# Nanobody replacements against a sugar isomerase domain-containing protein

The target is a sugar isomerase domain-containing protein from a Hydrogenedentes bacterium.

Target sequence: MCKRRGRFSTRLNPPKSEPIHAAADLIARSLIKNGVWHVFGAGHSHLIAEEAYSRMGGLAPVNAVLFPPLMLHEGPVSARRMARIPGIAKVLFERADLRPGEVLTIISNSGRDAVPIEMALLAREKGVSTVAVTSLAQARLAKNSPGFNVKLFEICDVVIDNCTGEGDAALKITGTESLVGPMSTLAGVAVIQQITYLIARAFVESGREAPVFRSVHAAGGEQWNARLVQVFGARAHLR

Starting nanobody, numbered sequentially along the chain: DVQLQASGGGSVQAGGSLRLSCVASQNISNKYLLGWYRQVPGSQRERVALISNDYINYAGSVEGRFTISRDNAKNSIYLQMNNLKPEDSAVYYCRAVKRYLYWGQGTQVTVSS

Structure prediction before any mutation:
């Protein structure tokens, strides 16, 4: 179910968010079996992968699949063009070391570009489950990429609609035809943190200590975080 | 190019059961997301069930009543439909997707009160 546009629930446990709960359950089952949660996004969507990665209150067994030419750092116009080139995803996928039974979450508003789509297809080949965080409104309007007749939402195991509208920007200002305030990054980080909360709760409910980074200012926080890096650092590329 | 043949539709009274079958022209078990969709006249096709590796996904309206399964040796997927309701009446399509999306021909399911 979509939230109202431009609003986010302040509740930690929304009762009607079935796709978010399905994703969290799928990921938690993998992590409890010593898996790693892989998160990928190109362009501005990479920010959501970084939000999940190596921060206080976030999970330690998270691998953000980062590749600077697909992010903003080498230029956003080039990144958009790179995301449309078939074949690049194979290089990223081989570097990320995704293993059977693990989960890859892919963030892409339209889900039309070659790299997000091919990441999902490669994950399926490897026995890795896929979660899409996408805008169904934008995805249905976008043209398919050459060589594809599918969008990301059509090929992933779990699909989370971020409920952003056509064009992403939602705020109108009198005196201009331009809409302002893109919502997809805000919605995406909210989704990621809801998933993170539900995963941590699943660990506790199973009688396990949740692998969540603590504040370095909390008593014992630095020792706790160092232990998490020692245990998960190699697979999550924390060092 | 994958060709899909769906069958097993028909007419049944409410509370009854049907089993749909879908046979692929070639091996689709390895790398495809497989599933069943349905369409009532004037509406878009809607997801009924998906199967991928060990993950199965049902629409909320059919969960607990319908079961998707696969037989890799026969290149087939199935949809067991139990406790059918009039709102389940639709044309049912099987789908296989990898790089391209392939649809079977529809099979009509009609559930009478």
């Amino acid at each position: 179910m979509c939230k109202r546009r431009g609003r986010f629930s302040t509740r930690l446990n929304p009762p009607k968010s079935e796709p978010i709960h399905a994703a969290a359950d799928l990921i938690a089952r993998s992590l409890i079996k010593n898996g790693v949660w892989h998160v990928f996004g190109a362009g501005h969507s990479h920010l959501i992968a970084e939000e999940a990665y190596s921060r206080m209150g976030g999970l330690a067994p998270v691998n953000a699949v980062l590749f600077p030419p697909l992010m903003l750092h080498e230029g956003p116009v080039s990144a958009r063009r790179m995301a449309r080139i078939p074949g690049i995803a194979k290089v990223l996928f081989e570097r990320a070391d995704l293993r059977p039974g693990e989960v890859l979450t892919i963030i892409s508003n339209s889900g039309r570009d070659a790299v997000p789509i091919e990441m999902a297809l490669l994950a399926r080949e490897k026995g890795v489950s896929t979660v899409a965080v996408t805008s169904l409104a934008q995805a249905r309007l976008a043209k398919n990429s050459p060589g594809f007749n599918v969008k990301l939402f059509e090929i992933c195991d779990v699909v989370i609609d971020n409920c952003t509208g056509e064009g992403d920007a939602a705020l109108k200002i009198t005196g201009t035809e331009s809409l302002v305030g893109p919502m997809s990054t805000l919605a995406g980080v909210a989704v990621i943190q809801q998933i993170t909360y539900l995963i941590a709760r699943a660990f506790v409910e199973s009688g396990r200590e949740a692998p969540v980074f603590r504040s370095v200012h909390a008593a014992g926080g630095e020792q706790w975080n160092a232990r998490l890096v020692q245990v998960f650092g190699a697979r999550a590329h924390l060092r | 190019d994958v060709q899909l043949q769906a069958s097993g539709g028909g007419s049944v009274q409410a509370g009854g059961s049907l089993r749909l079958s879908c046979v692929a022209s070639q091996n689709i078990s390895n790398k495809y997301l497989l599933g069943w969709y349905r369409q009532v006249p004037g509406s878009q096709r809607e997801r009924v069930a998906l199967i991928s590796n060990d993950y199965i996904n049902y629409a909320g309206s059919v969960e607990g009543r319908f079961t998707i399964s696969r037989d890799n040796a026969k290149n087939s997927i199935y949809l067991q439909m139990n406790n059918l309701k009039p709102e389940d009446s639709a044309v049912y399509y099987c789908r296989a997707v990898k790089r391209y999306l392939y649809w079977g021909q529809g099979t009509q399911v009609t559930v009478s009160s």

Every structure and every effect on binding below is a computational prediction, not a measurement.

## CDR1 and CDR3

Design 1 changes binder leucine 33, which rests against target Ile155, to isoleucine. With this replacement, the binder is predicted to bind far less tightly than its parent, the starting nanobody. No reliable bound arrangement emerges. Isoleucine branches at the beta carbon, next to the backbone, which may fit poorly here.

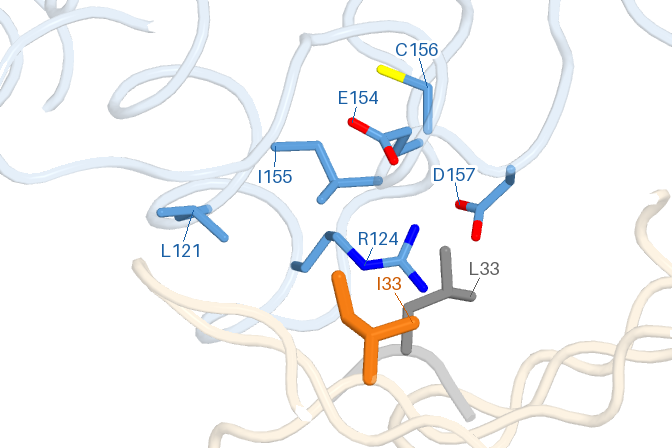
Leucine 33 (gray) to isoleucine (orange), with target Arg124, Ile155 and Asp157 in blue. Throughout, dashed lines are the polar contacts of just the one model drawn; the description keeps to bonds found in a majority of the models.

Design 2 changes arginine 99 to histidine. The arginine forms a salt bridge with target Glu118 and touches Phe148. Predicted affinity is about level with the parent's. Histidine lies against target Leu121 and Phe148 and makes a backbone hydrogen bond with Asn149, which may offset the lost salt bridge. The replacement is not kept.

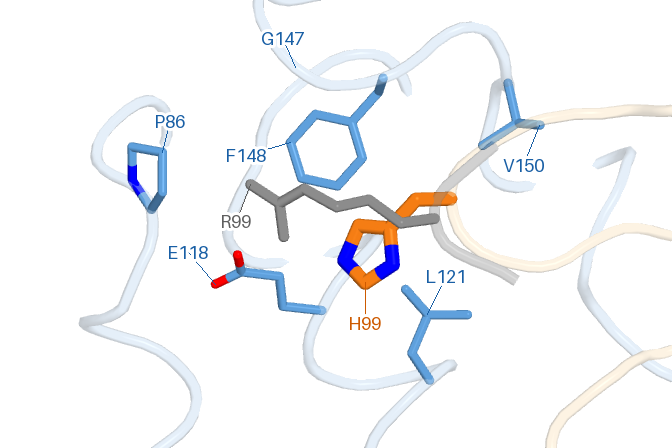
Arginine 99 to histidine, with target Glu118, Leu121 and Phe148.

Design 3 changes lysine 31 to alanine, leucine 33 to arginine and leucine 101 to threonine. Lys31 touches target Glu125, Leu33 touches target Ile155, and Leu101 meets target Asn149, Val150 and Glu154. The modelled complex is about as tight as that of the parent, which stays. Arg33 keeps the Ile155 contact and hydrogen-bonds to the target backbone at Glu154 and Cys156, while binder Arg95 and Lys98 gain salt bridges. Position 33 apparently accepts a long, flexible side chain, at least in this combination.

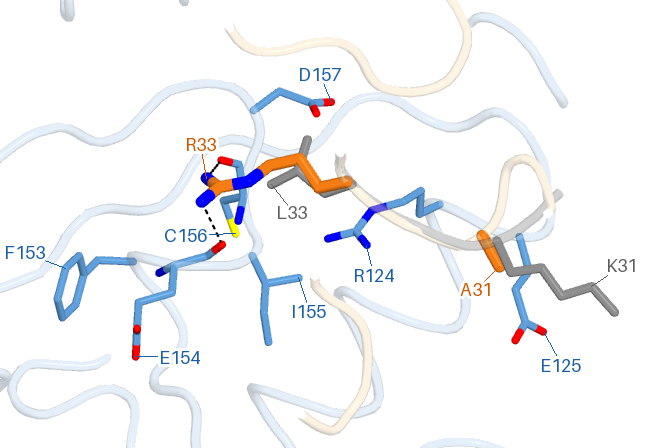
Leucine 33 to arginine and lysine 31 to alanine, with target Glu125, Glu154 and Ile155.

Design 4 changes lysine 31, beside target Glu125, to tyrosine, and arginine 99, paired with target Glu118, to alanine. Following these replacements, predicted binding is far weaker. The binder cannot be placed with confidence, and either added bulk at 31 or the shortened side chain at 99 could be responsible.

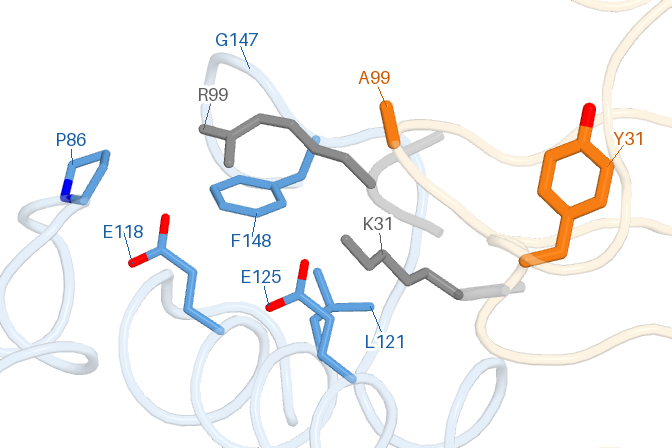
Arginine 99 to alanine and lysine 31 to tyrosine, laid onto the parent's pose, with target Glu118, Glu125 and Phe148.

## CDR2 and the neighbouring loops

Design 5 changes tyrosine 55, which lies against target Leu26, Asp157 and Val158, to proline. Put simply, the binder is expected to stick far less tightly. No dependable complex is found. Proline probably cannot cover this largely hydrophobic patch and may distort the loop.

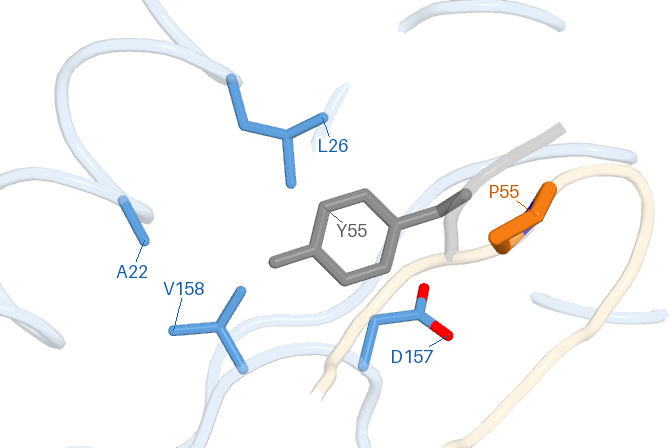
Tyrosine 55 to proline, laid onto the parent's pose, with target Leu26, Asp157 and Val158.

Design 6 changes asparagine 57, hydrogen-bonded to the backbone of target Asp157, to aspartate. With aspartate included, the binder is predicted to underperform the parent. Asp57 holds no lasting contact, plausibly because it lacks the amide's hydrogen-bond donor and brings negative charge near an acidic residue.

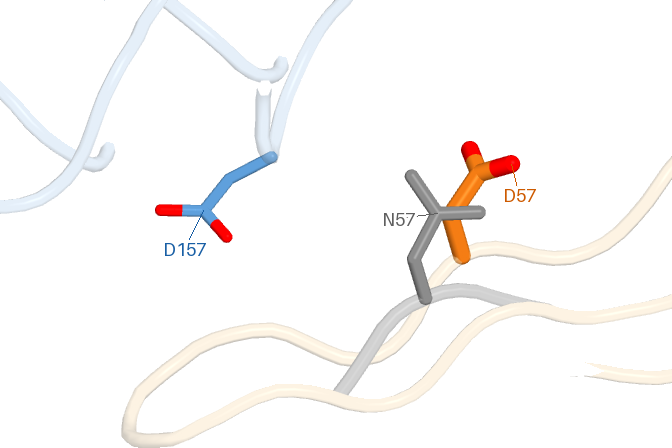
Asparagine 57 to aspartate, with target Asp157.

Design 7 changes leucine 33 to isoleucine, arginine 99 to serine and leucine 101 to tyrosine. Their target partners include Ile155, Glu118 and Val150, respectively. With these replacements, the modelled binder holds far less tightly. It has no credible placement, and Ile33 alone could account for that, given design 1.

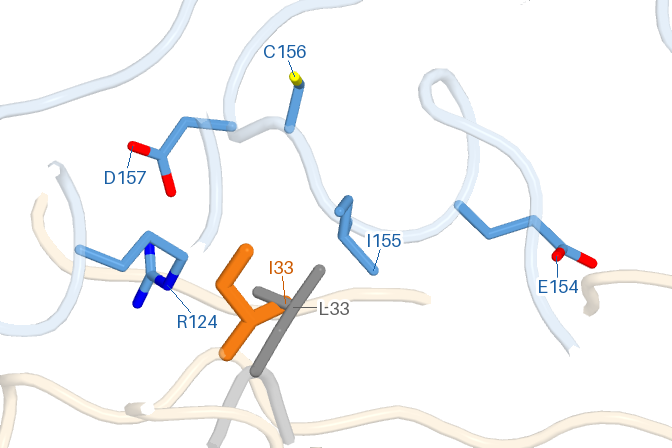
Leucine 33 to isoleucine, with target Arg124, Glu154 and Ile155.

Design 8 changes tyrosine 55 to threonine, asparagine 57 to lysine and tyrosine 100 to aspartate. The old residues meet the target's Leu26 patch, Asp157 backbone and Asn149, respectively. Computed affinity declines from the parent's. Thr55 and Lys57 only graze the target. Asp100 gains a hydrogen bond to target Asn149 as Leu101 loses its own, so the thinner CDR2 contact is the likelier cause.

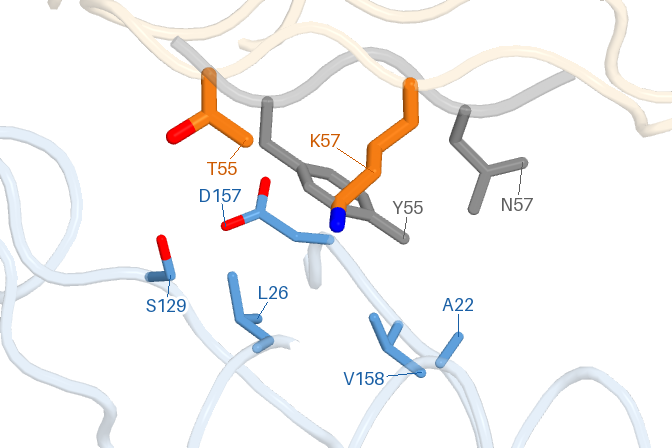
Tyrosine 55 to threonine and asparagine 57 to lysine, with target Leu26, Ser129 and Asp157.

Design 9 changes tyrosine 55 to methionine, lysine 98 to serine and leucine 101 to threonine. Tyr55 covers the target's Leu26 patch, Lys98 makes only glancing contacts, and Leu101 leans on target Val150 and Glu154. The predicted complex is about as tight as the parent's, and the starting nanobody remains the parent. Met55 still reaches target Leu26 and Asp157, suggesting that an aromatic ring is dispensable there.

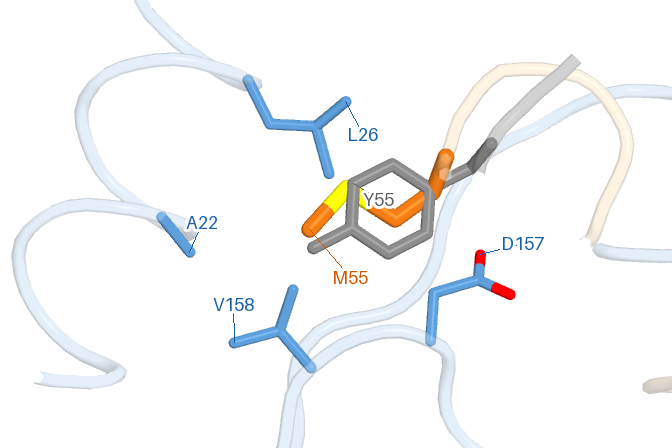
Tyrosine 55 to methionine, with target Leu26, Asp157 and Val158.

## Around target Ile155 and Glu118

Design 10 changes leucine 33, the neighbour of target Ile155, to valine. Following this replacement, computed binding is much weaker. No trustworthy pose results. Valine shares isoleucine's beta branch, supporting the inference that shape matters here beyond hydrophobicity.

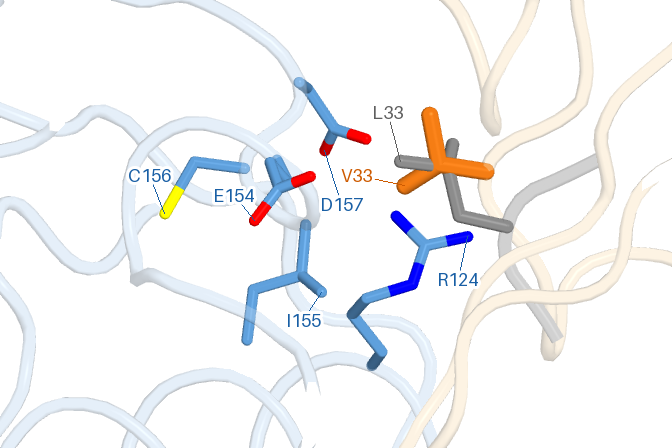
Leucine 33 to valine, with target Arg124, Ile155 and Asp157.

Design 11 changes lysine 98 to threonine, arginine 99 to glutamate and tyrosine 100 to aspartate. Lys98 skims target Glu125, Arg99 pairs with target Glu118, and Tyr100 touches target Asn149. In short, the binder is predicted to stick much less tightly. Its position on the target is unresolved. The now acidic loop may be repelled by the target's glutamates, though no single replacement is isolated.

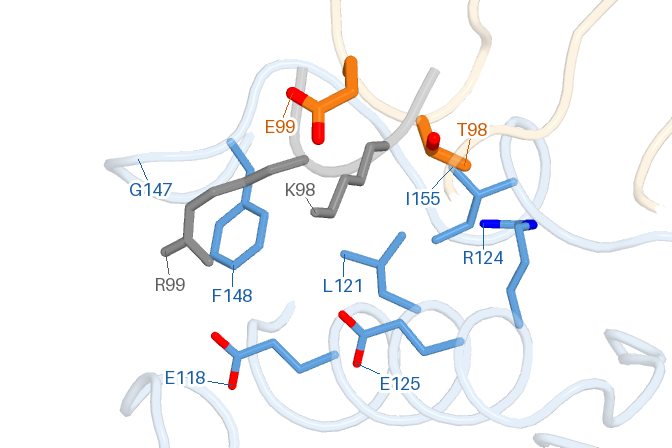
Arginine 99 to glutamate and lysine 98 to threonine, laid onto the parent's pose, with target Glu118, Leu121 and Glu125.

## Loops facing target Asn149 and Asp157

Design 12 changes asparagine 53, which brushes target Arg124 and Gly127, to threonine, and tyrosine 100, against target Asn149, to aspartate. With both included, the binder is expected to outbind the parent, and it becomes the new parent. Asp100 hydrogen-bonds to target Asn149, Leu101 loses its backbone bond to that residue, and Thr53 has no stable contact. The new bond may help, but Asp100 also appears in two poorer designs, so the credit stays with the pair.

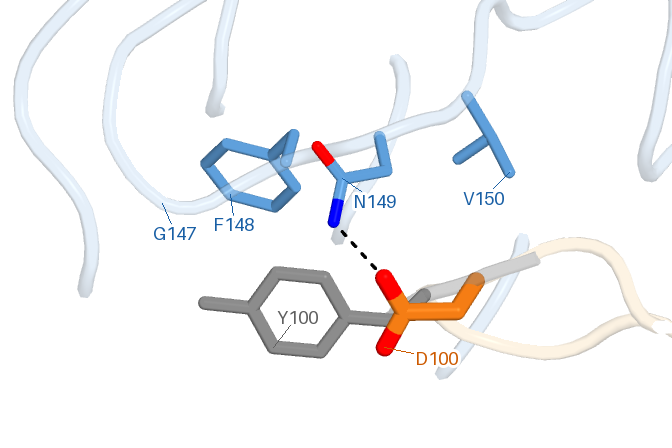
Tyrosine 100 to aspartate, with target Phe148, Asn149 and Val150.

Design 13 changes serine 52 to glycine, tyrosine 55 to isoleucine and leucine 101 to valine. Ser52 hydrogen-bonds to target Asp157, Tyr55 covers the target's Leu26 patch, and Leu101 contacts target Val150 and Glu154. With these replacements, the binder is predicted to bind more tightly, and all three carry forward. Ile55 nestles against target Ala22, Leu26 and Val158, and Thr53 now lies along target Gly127, Val128 and Ser129. Gly52 and Val101 make little contact, so a better-seated CDR2 is the likely explanation.

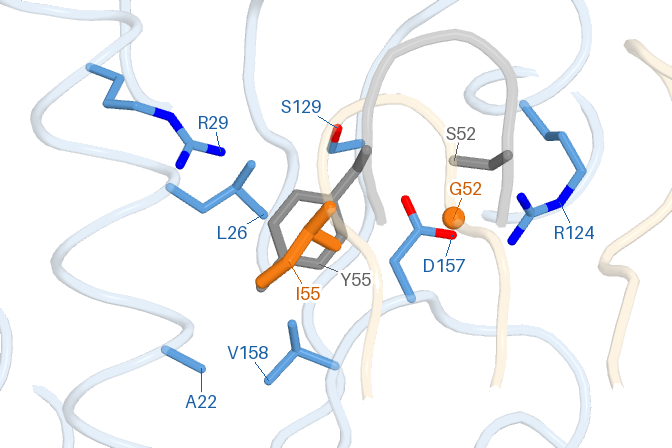
Tyrosine 55 to isoleucine and serine 52 to glycine, with target Ala22, Leu26, Asp157 and Val158.

Design 14 changes lysine 31, against target Glu125, to isoleucine, and asparagine 57, bonded to the target's Asp157 backbone, to threonine. Predicted affinity falls far below the parent's. No convincing complex forms. Losing the asparagine's bond would fit designs 6 and 8, but Ile31 may contribute too.

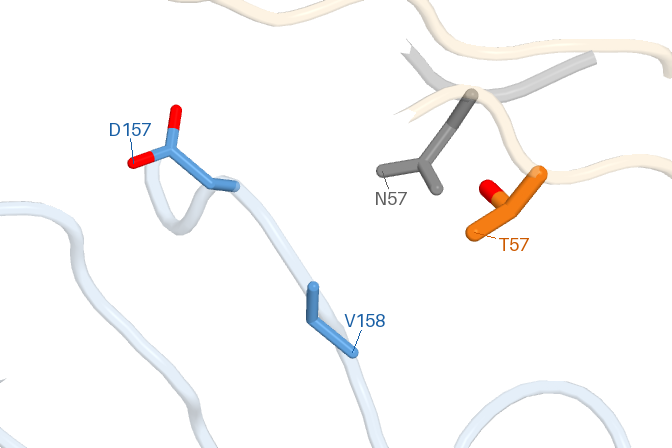
Asparagine 57 to threonine, with target Asp157 and Val158.

Design 15 changes tyrosine 32 to glutamine and glycine 52 to proline. Both old residues lightly touch target Arg124, and Gly52 also grazes target Asp157. The modelled complex is far weaker than the parent's. Its geometry is uncertain, and such faint contacts do not explain the drop. Either replacement might disturb loop shape.

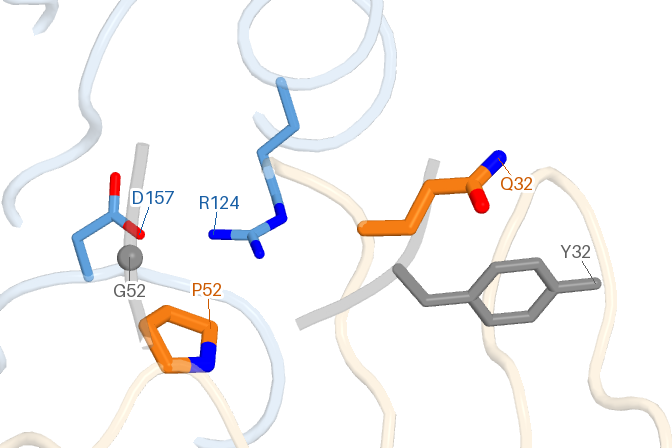
Glycine 52 to proline and tyrosine 32 to glutamine, with target Arg124 and Asp157.

Design 16 changes valine 101, which only skims target Asn149, Val150 and Glu154, to isoleucine. Following this replacement, the binder is predicted to bind more strongly than its parent, design 13, and the change is kept. Ile101 sits against target Val150 and Glu154, so its extra carbon probably restores packing that valine is too short to make.

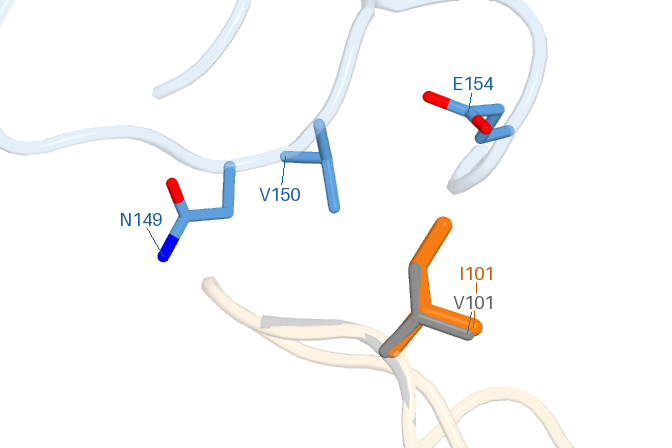
Valine 101 to isoleucine, with target Asn149, Val150 and Glu154.

## The whole interface

Design 16 is the best overall, with predicted binding far better than at the start. It carries Gly52, Thr53, Ile55, Asp100 and Ile101.

Final sequence: DVQLQASGGGSVQAGGSLRLSCVASQNISNKYLLGWYRQVPGSQRERVALIGTDIINYAGSVEGRFTISRDNAKNSIYLQMNNLKPEDSAVYYCRAVKRDIYWGQGTQVTVSS

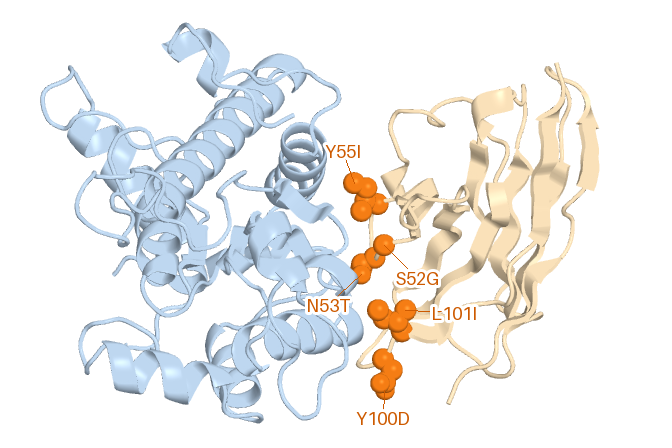
The final complex, with the target pale blue, the binder pale orange and side chains that differ from the start as orange spheres.

In CDR2, the predictions favor a sizeable hydrophobic side chain such as isoleucine at 55, facing target Ala22, Leu26 and Val158, and asparagine at 57 for the target's Asp157 backbone. Gly52 and Thr53 belong to favorable combinations, though neither is tested alone.

In CDR3, they favor isoleucine over valine at 101, and a residue at 99 that reaches target Phe148, either arginine or histidine. In the best model, Asp100 hydrogen-bonds to target Asn149, Arg95 bonds to the backbone of target Glu154, and Lys98 and Arg99 pair with target Glu125 and Glu118. In CDR1, leucine at 33 suits target Ile155.

The predictions disfavor beta-branched residues at 33, proline at 55 and aspartate at 57. On the weaker evidence of combined replacements, they also argue against proline at 52 and small or acidic side chains at 99.